User: What surface does this 94-residue minibinder cover on its target, a PIN domain nuclease from an alphaproteobacterial toxin-antitoxin system?

Target: MSNKWVLDASALICLIRSEPGSDIVMQALPESCISAVNLAEVISKISDLDMDRTLIESVVATLDLDVIAFGAGDAHDTGLLREPSRQFGLSLGDRACLALTARLNATALTTDRAWANLNHIAQVKLLR

Starting binder: MKYSEEIIKKIKEAHRLRKEKPYEPFSIEIQIDEDIKVFLVQQPGVEDEDGEEIPGKLHLIINKKGGKFLIIELEEFPETKEELKELVEEKINQ

Folding the sequences together gives this model.
Amino acid sequence: MSNKWVLDASALICLIRSEPGSDIVMQALPESCISAVNLAEVISKISDLDMDRTLIESVVATLDLDVIAFGAGDAHDTGLLREPSRQFGLSLGDRACLALTARLNATALTTDRAWANLNHIAQVKLLR
Amino acid sequence: MKYSEEIIKKIKEAHRLRKEKPYEPFSIEIQIDEDIKVFLVQQPGVEDEDGEEIPGKLHLIINKKGGKFLIIELEEFPETKEELKELVEEKINQ
Repeated sequence: MSNKWVLDASALICLIRSEPGSDIVMQALPESCISAVNLAEVISKISDLDMDRTLIESVVATLDLDVIAFGAGDAHDTGLLREPSRQFGLSLGDRACLALTARLNATALTTDRAWANLNHIAQVKLLR
Repeated sequence: MKYSEEIIKKIKEAHRLRKEKPYEPFSIEIQIDEDIKVFLVQQPGVEDEDGEEIPGKLHLIINKKGGKFLIIELEEFPETKEELKELVEEKINQ
């Protein structure tokens, strides 16, 4: 079964912190993936929450995420999204998520309302 | 039920490790039922301002299929299966 959803970093953080929209992420998880770039971003952010390696590894393991490796093809796609997304101020990680979403013909899950304006790049669903 | 015996065994193991190795990290997975899995987690110990070693912080991770994912800091691990199940249900239902 192909992945229907691609999580950006904000979506996974939303789940981990039980923010509004976390129930949507939880229901989506069995058909979701995340770029390794966005997972690294999430791990960096949650390490700031007084979580050590053991707790972080347990959290990630529990979620059983389908983590997508970031290869040379992803690097090309991500880099080339700079021009069509120039006016939106997207991070490298944001573009990695959107490039993966477009490649998989999936829908990106995010809390970032600015992504509602990015349907020329990929399909986006806002969590809140 | 087969879950019950394993739950009791793993709670006892968590308490044994907490007592014997309060500064060493561990994570113990417990399947509560078909839909709910939890983890009892101890973080590494830390040193306070006076140089005394403090036992690691404790967490309960709750993953309910199709439901909620929660990370909860604990003062102590539940003592019994009944306490663990009650805590899990309380947190899932808020």

Reply: It lays its strands and loops across a mostly helical patch. There the target offers nonpolar L15, I16, M26, L55, V59 and L63, polar T54, S58 and T62, and acidic D50 and D52 at one edge. All structures and outcomes here are computed predictions, not assay results.

User: Call the best binder so far the template. Is the variant with Q43->K and L70->T a predicted downgrade from it?

Reply: Yes, a large one, with no reliable placement on the target. The binder's loop residue Q43 hydrogen-bonds to target D52 and the backbone of D50, while strand residue L70 only grazes target S18. Lysine might seem suited to that acidic edge, but the pair fails, and neither mutation can be singled out.

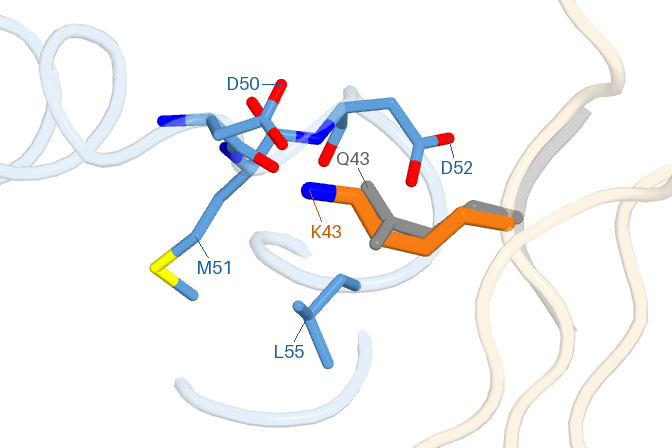
Q43->K overlaid on the template pose near target D50, D52 and L55, with the old side chain gray, the new one orange and target residues blue. These views use one predicted model apiece and draw its polar contacts as dashes; the text follows the consensus of the predictions, so the two can differ.

User: Comment on whether V41->L, F69->I and L70->I together favour or disfavour binding.

Reply: They disfavour predicted binding, and the pose becomes uncertain. Strand residue V41 rests on target L55, and loop residue F69 nestles among target L15, I16, M26, V59, T62 and L63. All the replacements are nonpolar, so shape may be the problem.

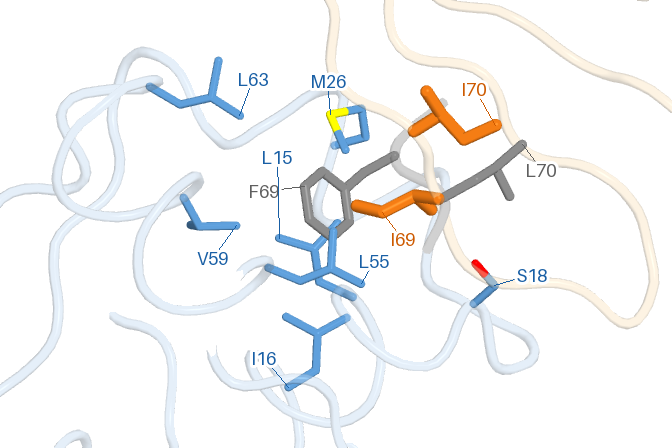
F69->I and L70->I near target L15, I16, S18, V59 and L63.

User: Is binding preserved, improved or reduced following F69->Y alone?

Reply: Greatly reduced in the prediction, with no dependable pose. Tyrosine keeps the ring but adds a hydroxyl, which the largely nonpolar pocket around target I16, V59 and L63 probably cannot accommodate.

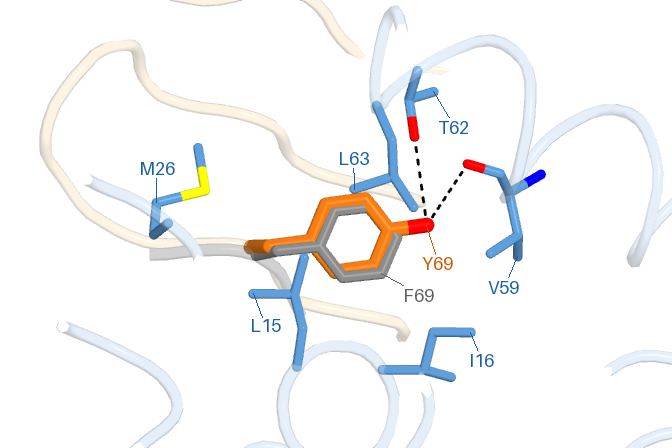
F69->Y among target L15, I16, M26, V59 and L63.

User: Does the variant with P25->S, Q43->N and N63->L enhance binding?

Reply: No, predicted binding falls sharply and the docking is unresolved. In the template, loop residue P25 touches target T54, Q43 reaches the acidic edge, and strand residue N63 hydrogen-bonds to the backbone of target T62. Any of these could be involved.

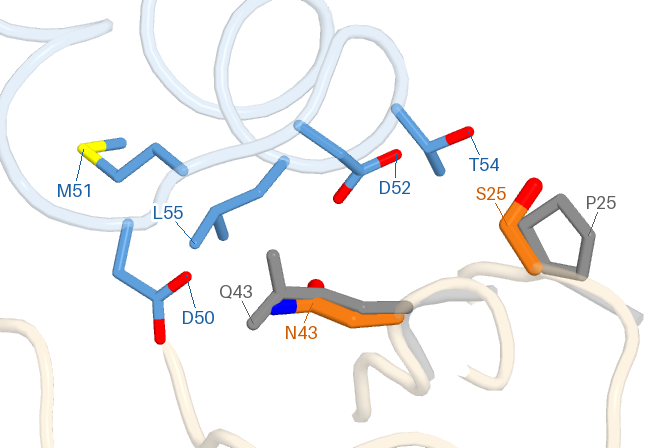
Q43->N and P25->S overlaid on the template pose near target D50, D52 and T54.

User: Should V41->F be considered a downgrade?

Reply: Yes, a large predicted downgrade, without a trustworthy pose. Valine sits against target L55, and a rigid ring may be too bulky between the binder's strand and the target's helix.

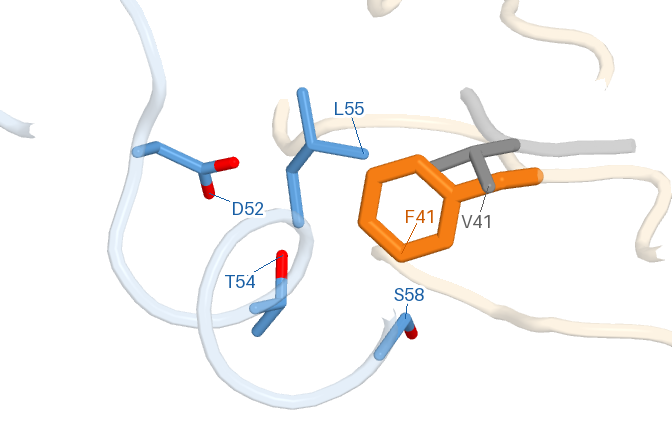
V41->F beside target T54, L55 and S58.

User: Does P25->R favour or disfavour binding?

Reply: It strongly disfavours predicted binding, leaving no credible complex. Proline restrains the binder's loop and makes a compact contact with target T54. Long, charged arginine plausibly supplies neither feature.

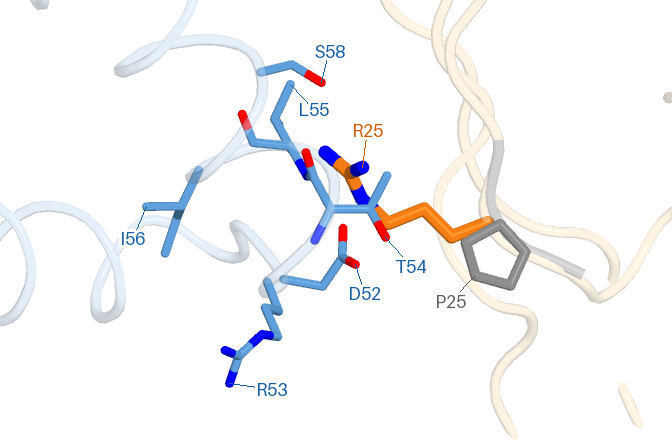
P25->R overlaid on the template pose near target R53, T54 and L55.

User: Is binding preserved, improved or reduced after P44->R, K57->L and H59->L?

Reply: Much reduced, by prediction, and the binder finds no settled position. Its loop residues P44 and K57 respectively touch target D52 and form a salt bridge with target D50, while strand residue H59 meets target L55. Leucine cannot keep that bridge, though the other mutations may matter too.

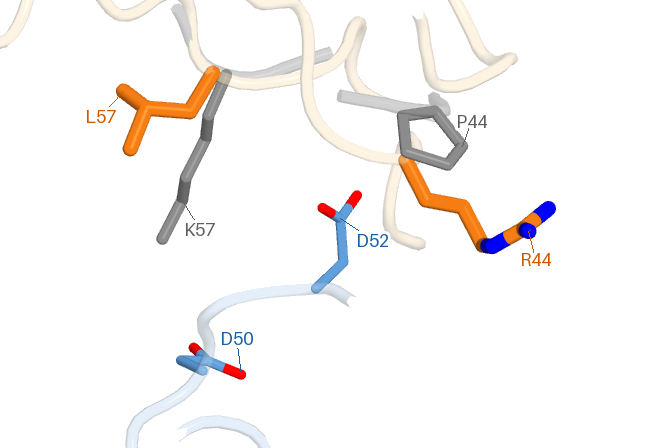
P44->R and K57->L near target D50 and D52.

User: Does F69->D enhance binding?

Reply: No, it is expected to reduce binding severely, and no convincing pose emerges. Aspartate removes the ring and would put a charge among the target's greasy side chains, where shedding water is likely costly.

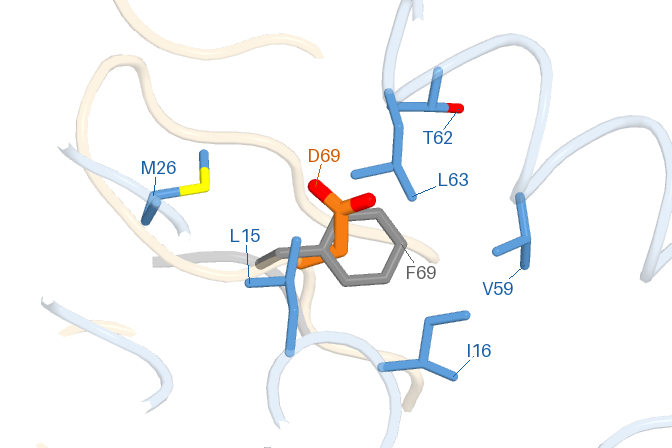
F69->D overlaid on the template pose among target L15, I16, V59 and L63.

User: Is N63->F a downgrade from the template?

Reply: No, a predicted upgrade, and it becomes the template. The binder trades its hydrogen bond to the backbone of target T62 for a ring lying against target M26, L29, T62 and L63. Binder F39 also gains contact with target S58, while F69 loses target M26 and its backbone hydrogen bond to S18. Covering more nonpolar surface apparently outweighs those losses.

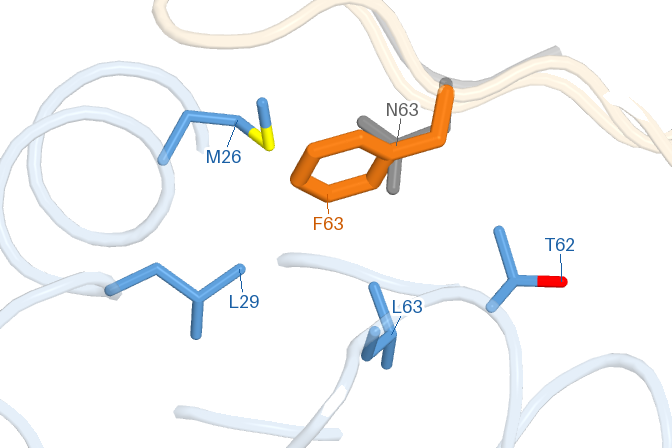
N63->F beside target M26, L29, T62 and L63.

User: Comment on how K37->E with F39->L affects binding.

Reply: The pair disfavours predicted binding. Both lie on the binder's second strand. K37 leans on target T62, whereas glutamate makes no lasting contact and may be repelled by target D64. Leucine at 39 keeps target S58 and T62 but loses A61. Either change could contribute.

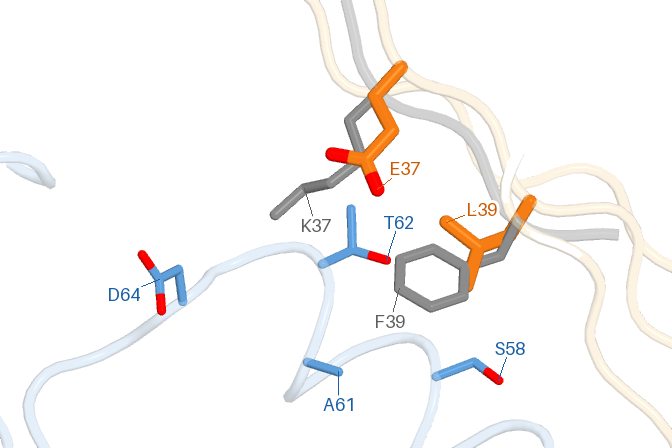
F39->L and K37->E near target S58, A61, T62 and D64.

User: Is binding preserved, improved or reduced following F69->A?

Reply: Heavily reduced in the model, with the placement in doubt. In this template F69 contacts target I16, V59, T62 and L63, and a methyl group is probably too small to fill that space.

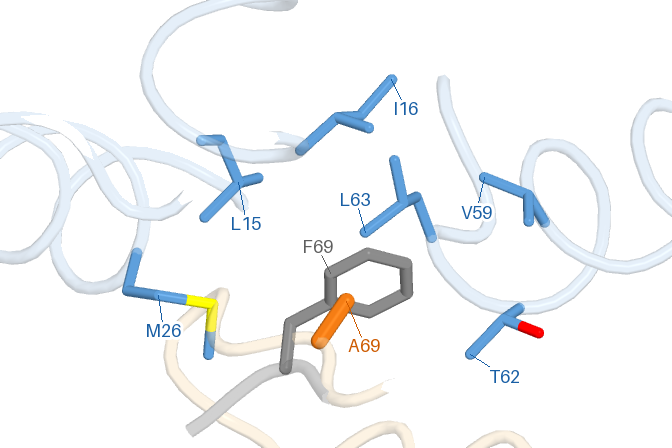
F69->A overlaid on the template pose near target I16, V59, T62 and L63.

User: Does the variant with P25->H, H59->I and I61->L enhance binding?

Reply: No, predicted binding drops steeply and the binder shifts. Its residue 25 leaves target T54 to skim S58, A61 and T62. On the strand, I59 still meets target L55, but L61 loses L55 and S58, keeping V59 and T62. New hydrogen bonds to target T54 and S22 apparently cannot offset the loss of binder S27 and F39 contacts with target S58, and of V41 with L55.

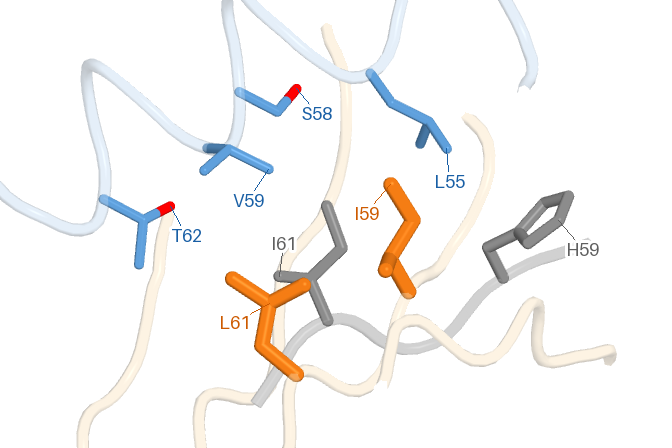
I61->L and H59->I near target L55, S58, V59 and T62.

User: Should F39->R with F69->L be considered a downgrade?

Reply: No, a predicted upgrade, and both mutations enter the template. R39 keeps contact with target S58 and hydrogen-bonds to T62, which suits these hydroxyl-bearing residues. L69 retains target I16 and L63 while giving up V59 and T62. Binder K37 gains a salt bridge with target D64, and V41 reaches S58. Leucine evidently can serve at 69 here, but neither mutation earns sole credit.

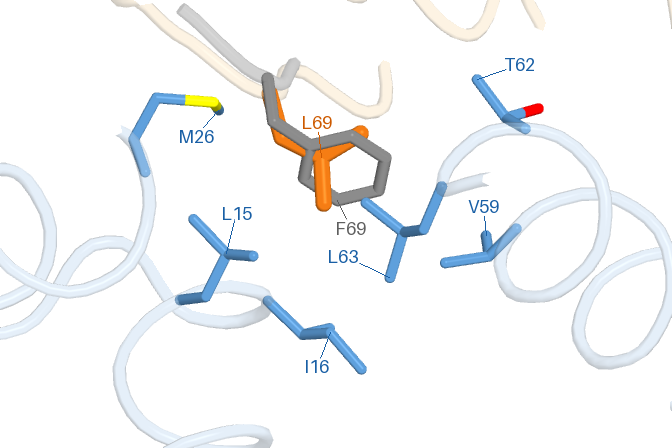
F69->L near target I16, V59, T62 and L63.

User: Do K57->S and G67->I favour or disfavour binding?

Reply: They disfavour modelled binding. Serine loses the salt bridge to target D50, and binder Q43 loses its hydrogen bond to D52. Isoleucine at loop position 67 only brushes target M26, as glycine does, so it adds little and may strain the loop.

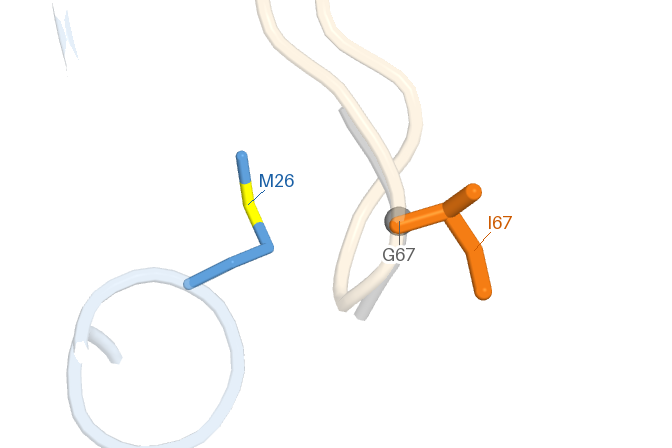
G67->I near target M26.

User: Is binding preserved, improved or reduced with P44->E?

Reply: Predicted binding is preserved, and the template stays unchanged. Glutamate has only a glancing contact with target D52, where proline sits against it, and binder V41 loses target S58. These contacts seem to contribute little.

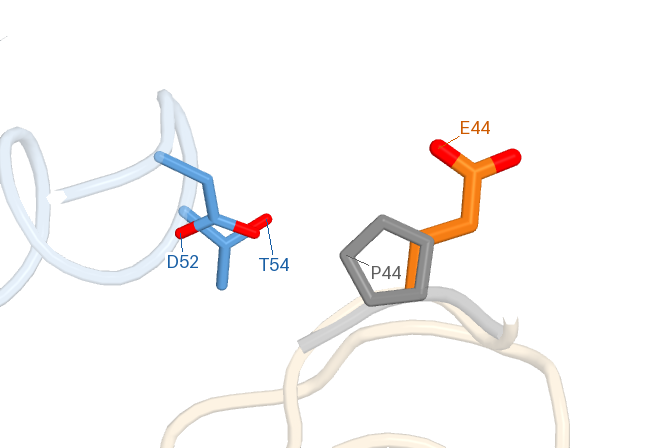
P44->E near target D52 and T54.

User: Does the variant with S4->T, Q43->E and K64->R enhance binding?

Reply: Yes, it enhances predicted binding, and all three are carried forward. The contacts do not explain why. Binder helix position 4 makes no steady target contact, and strand position 64 skims target M26 either way. E43 still touches target D52, but loses the hydrogen bond to it and the L55 contact, and brings like charges together.

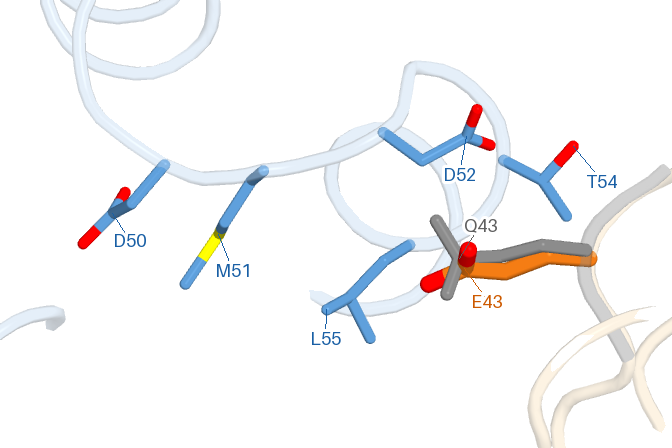
Q43->E near target D50, D52 and L55.

User: Is K12->E a downgrade?

Reply: No, essentially a lateral move in the prediction, and it is not kept. Neither residue at this binder helix position engages the target, which probably explains why reversing the charge matters so little.

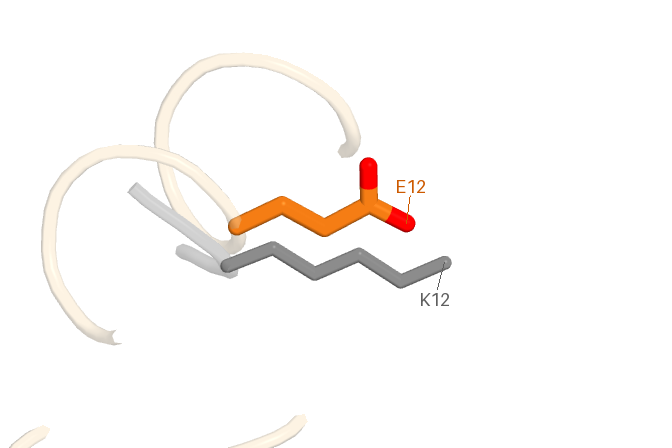
K12->E, with no target residue close enough to draw.

User: Comment on whether F26->Y, R64->L and K68->I favour or disfavour binding.

Reply: They strongly disfavour predicted binding, and no firm pose remains. Binder strand residues F26 and R64 only graze target T54 and M26, respectively, while loop residue K68 rests against target S18. Such modest contacts do not readily explain so large a loss.

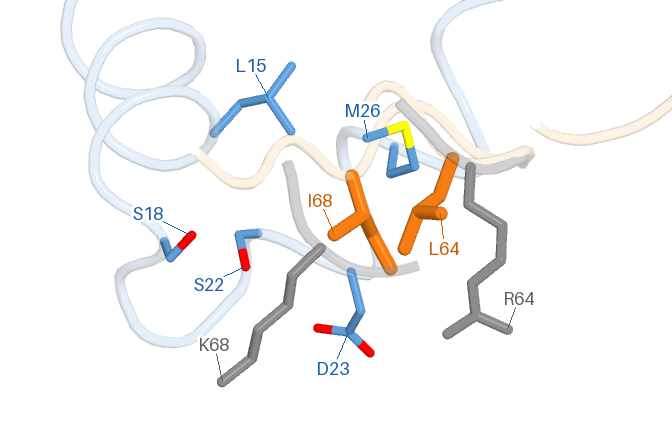
K68->I and R64->L overlaid on the template pose near target S18, D23 and M26.

User: Is binding preserved, improved or reduced following K12->E, E79->D and K81->L?

Reply: Preserved, as predicted binding hardly moves, and the template stands. Binder positions 12 and 81 lie in helices and 79 in a loop, all without sustained target contact before or after.

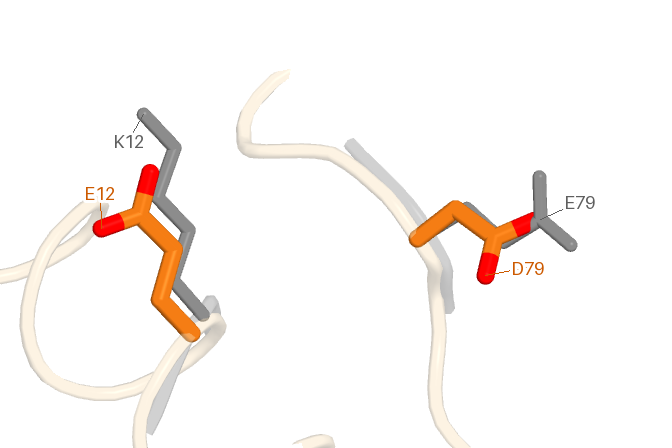
K12->E and E79->D, with no target residue near enough to draw.

User: Which design is best overall, and what does this target want?

Reply: The best carries S4->T, F39->R, Q43->E, N63->F, K64->R and F69->L. It is predicted to bind far better than the start, with a confidently modelled interface.

Final binder: MKYTEEIIKKIKEAHRLRKEKPYEPFSIEIQIDEDIKVRLVQEPGVEDEDGEEIPGKLHLIIFRKGGKLLIIELEEFPETKEELKELVEEKINQ

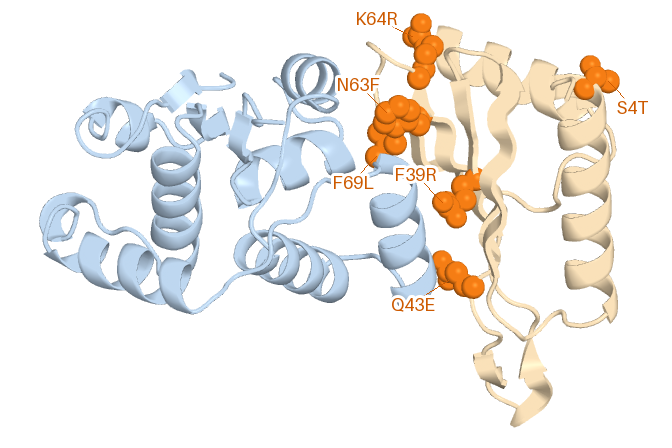
The final complex, with the target pale blue, the binder pale orange and side chains that differ from the start as orange spheres.

The predictions favour a well-fitted nonpolar core. The clearest gain is phenylalanine at binder position 63, covering target M26, L29 and L63. Position 69 suits phenylalanine or, alongside R39, leucine against target I16 and L63. Binder V41, H59, I61 and I71 cover the target helix around L55 and V59, with P25 at T54.

Beside that core, the favoured design uses long basic side chains: binder R39 hydrogen-bonds to target T62, and K37 pairs with target D64. The edge around target D52 shows no simple charge rule, since the best design places E43 there.

The predictions argue against tyrosine, aspartate or alanine at binder position 69, phenylalanine at 41 and arginine at 25, each very damaging alone. The other losses come from combined mutations, so they warn against those combinations without identifying a culprit.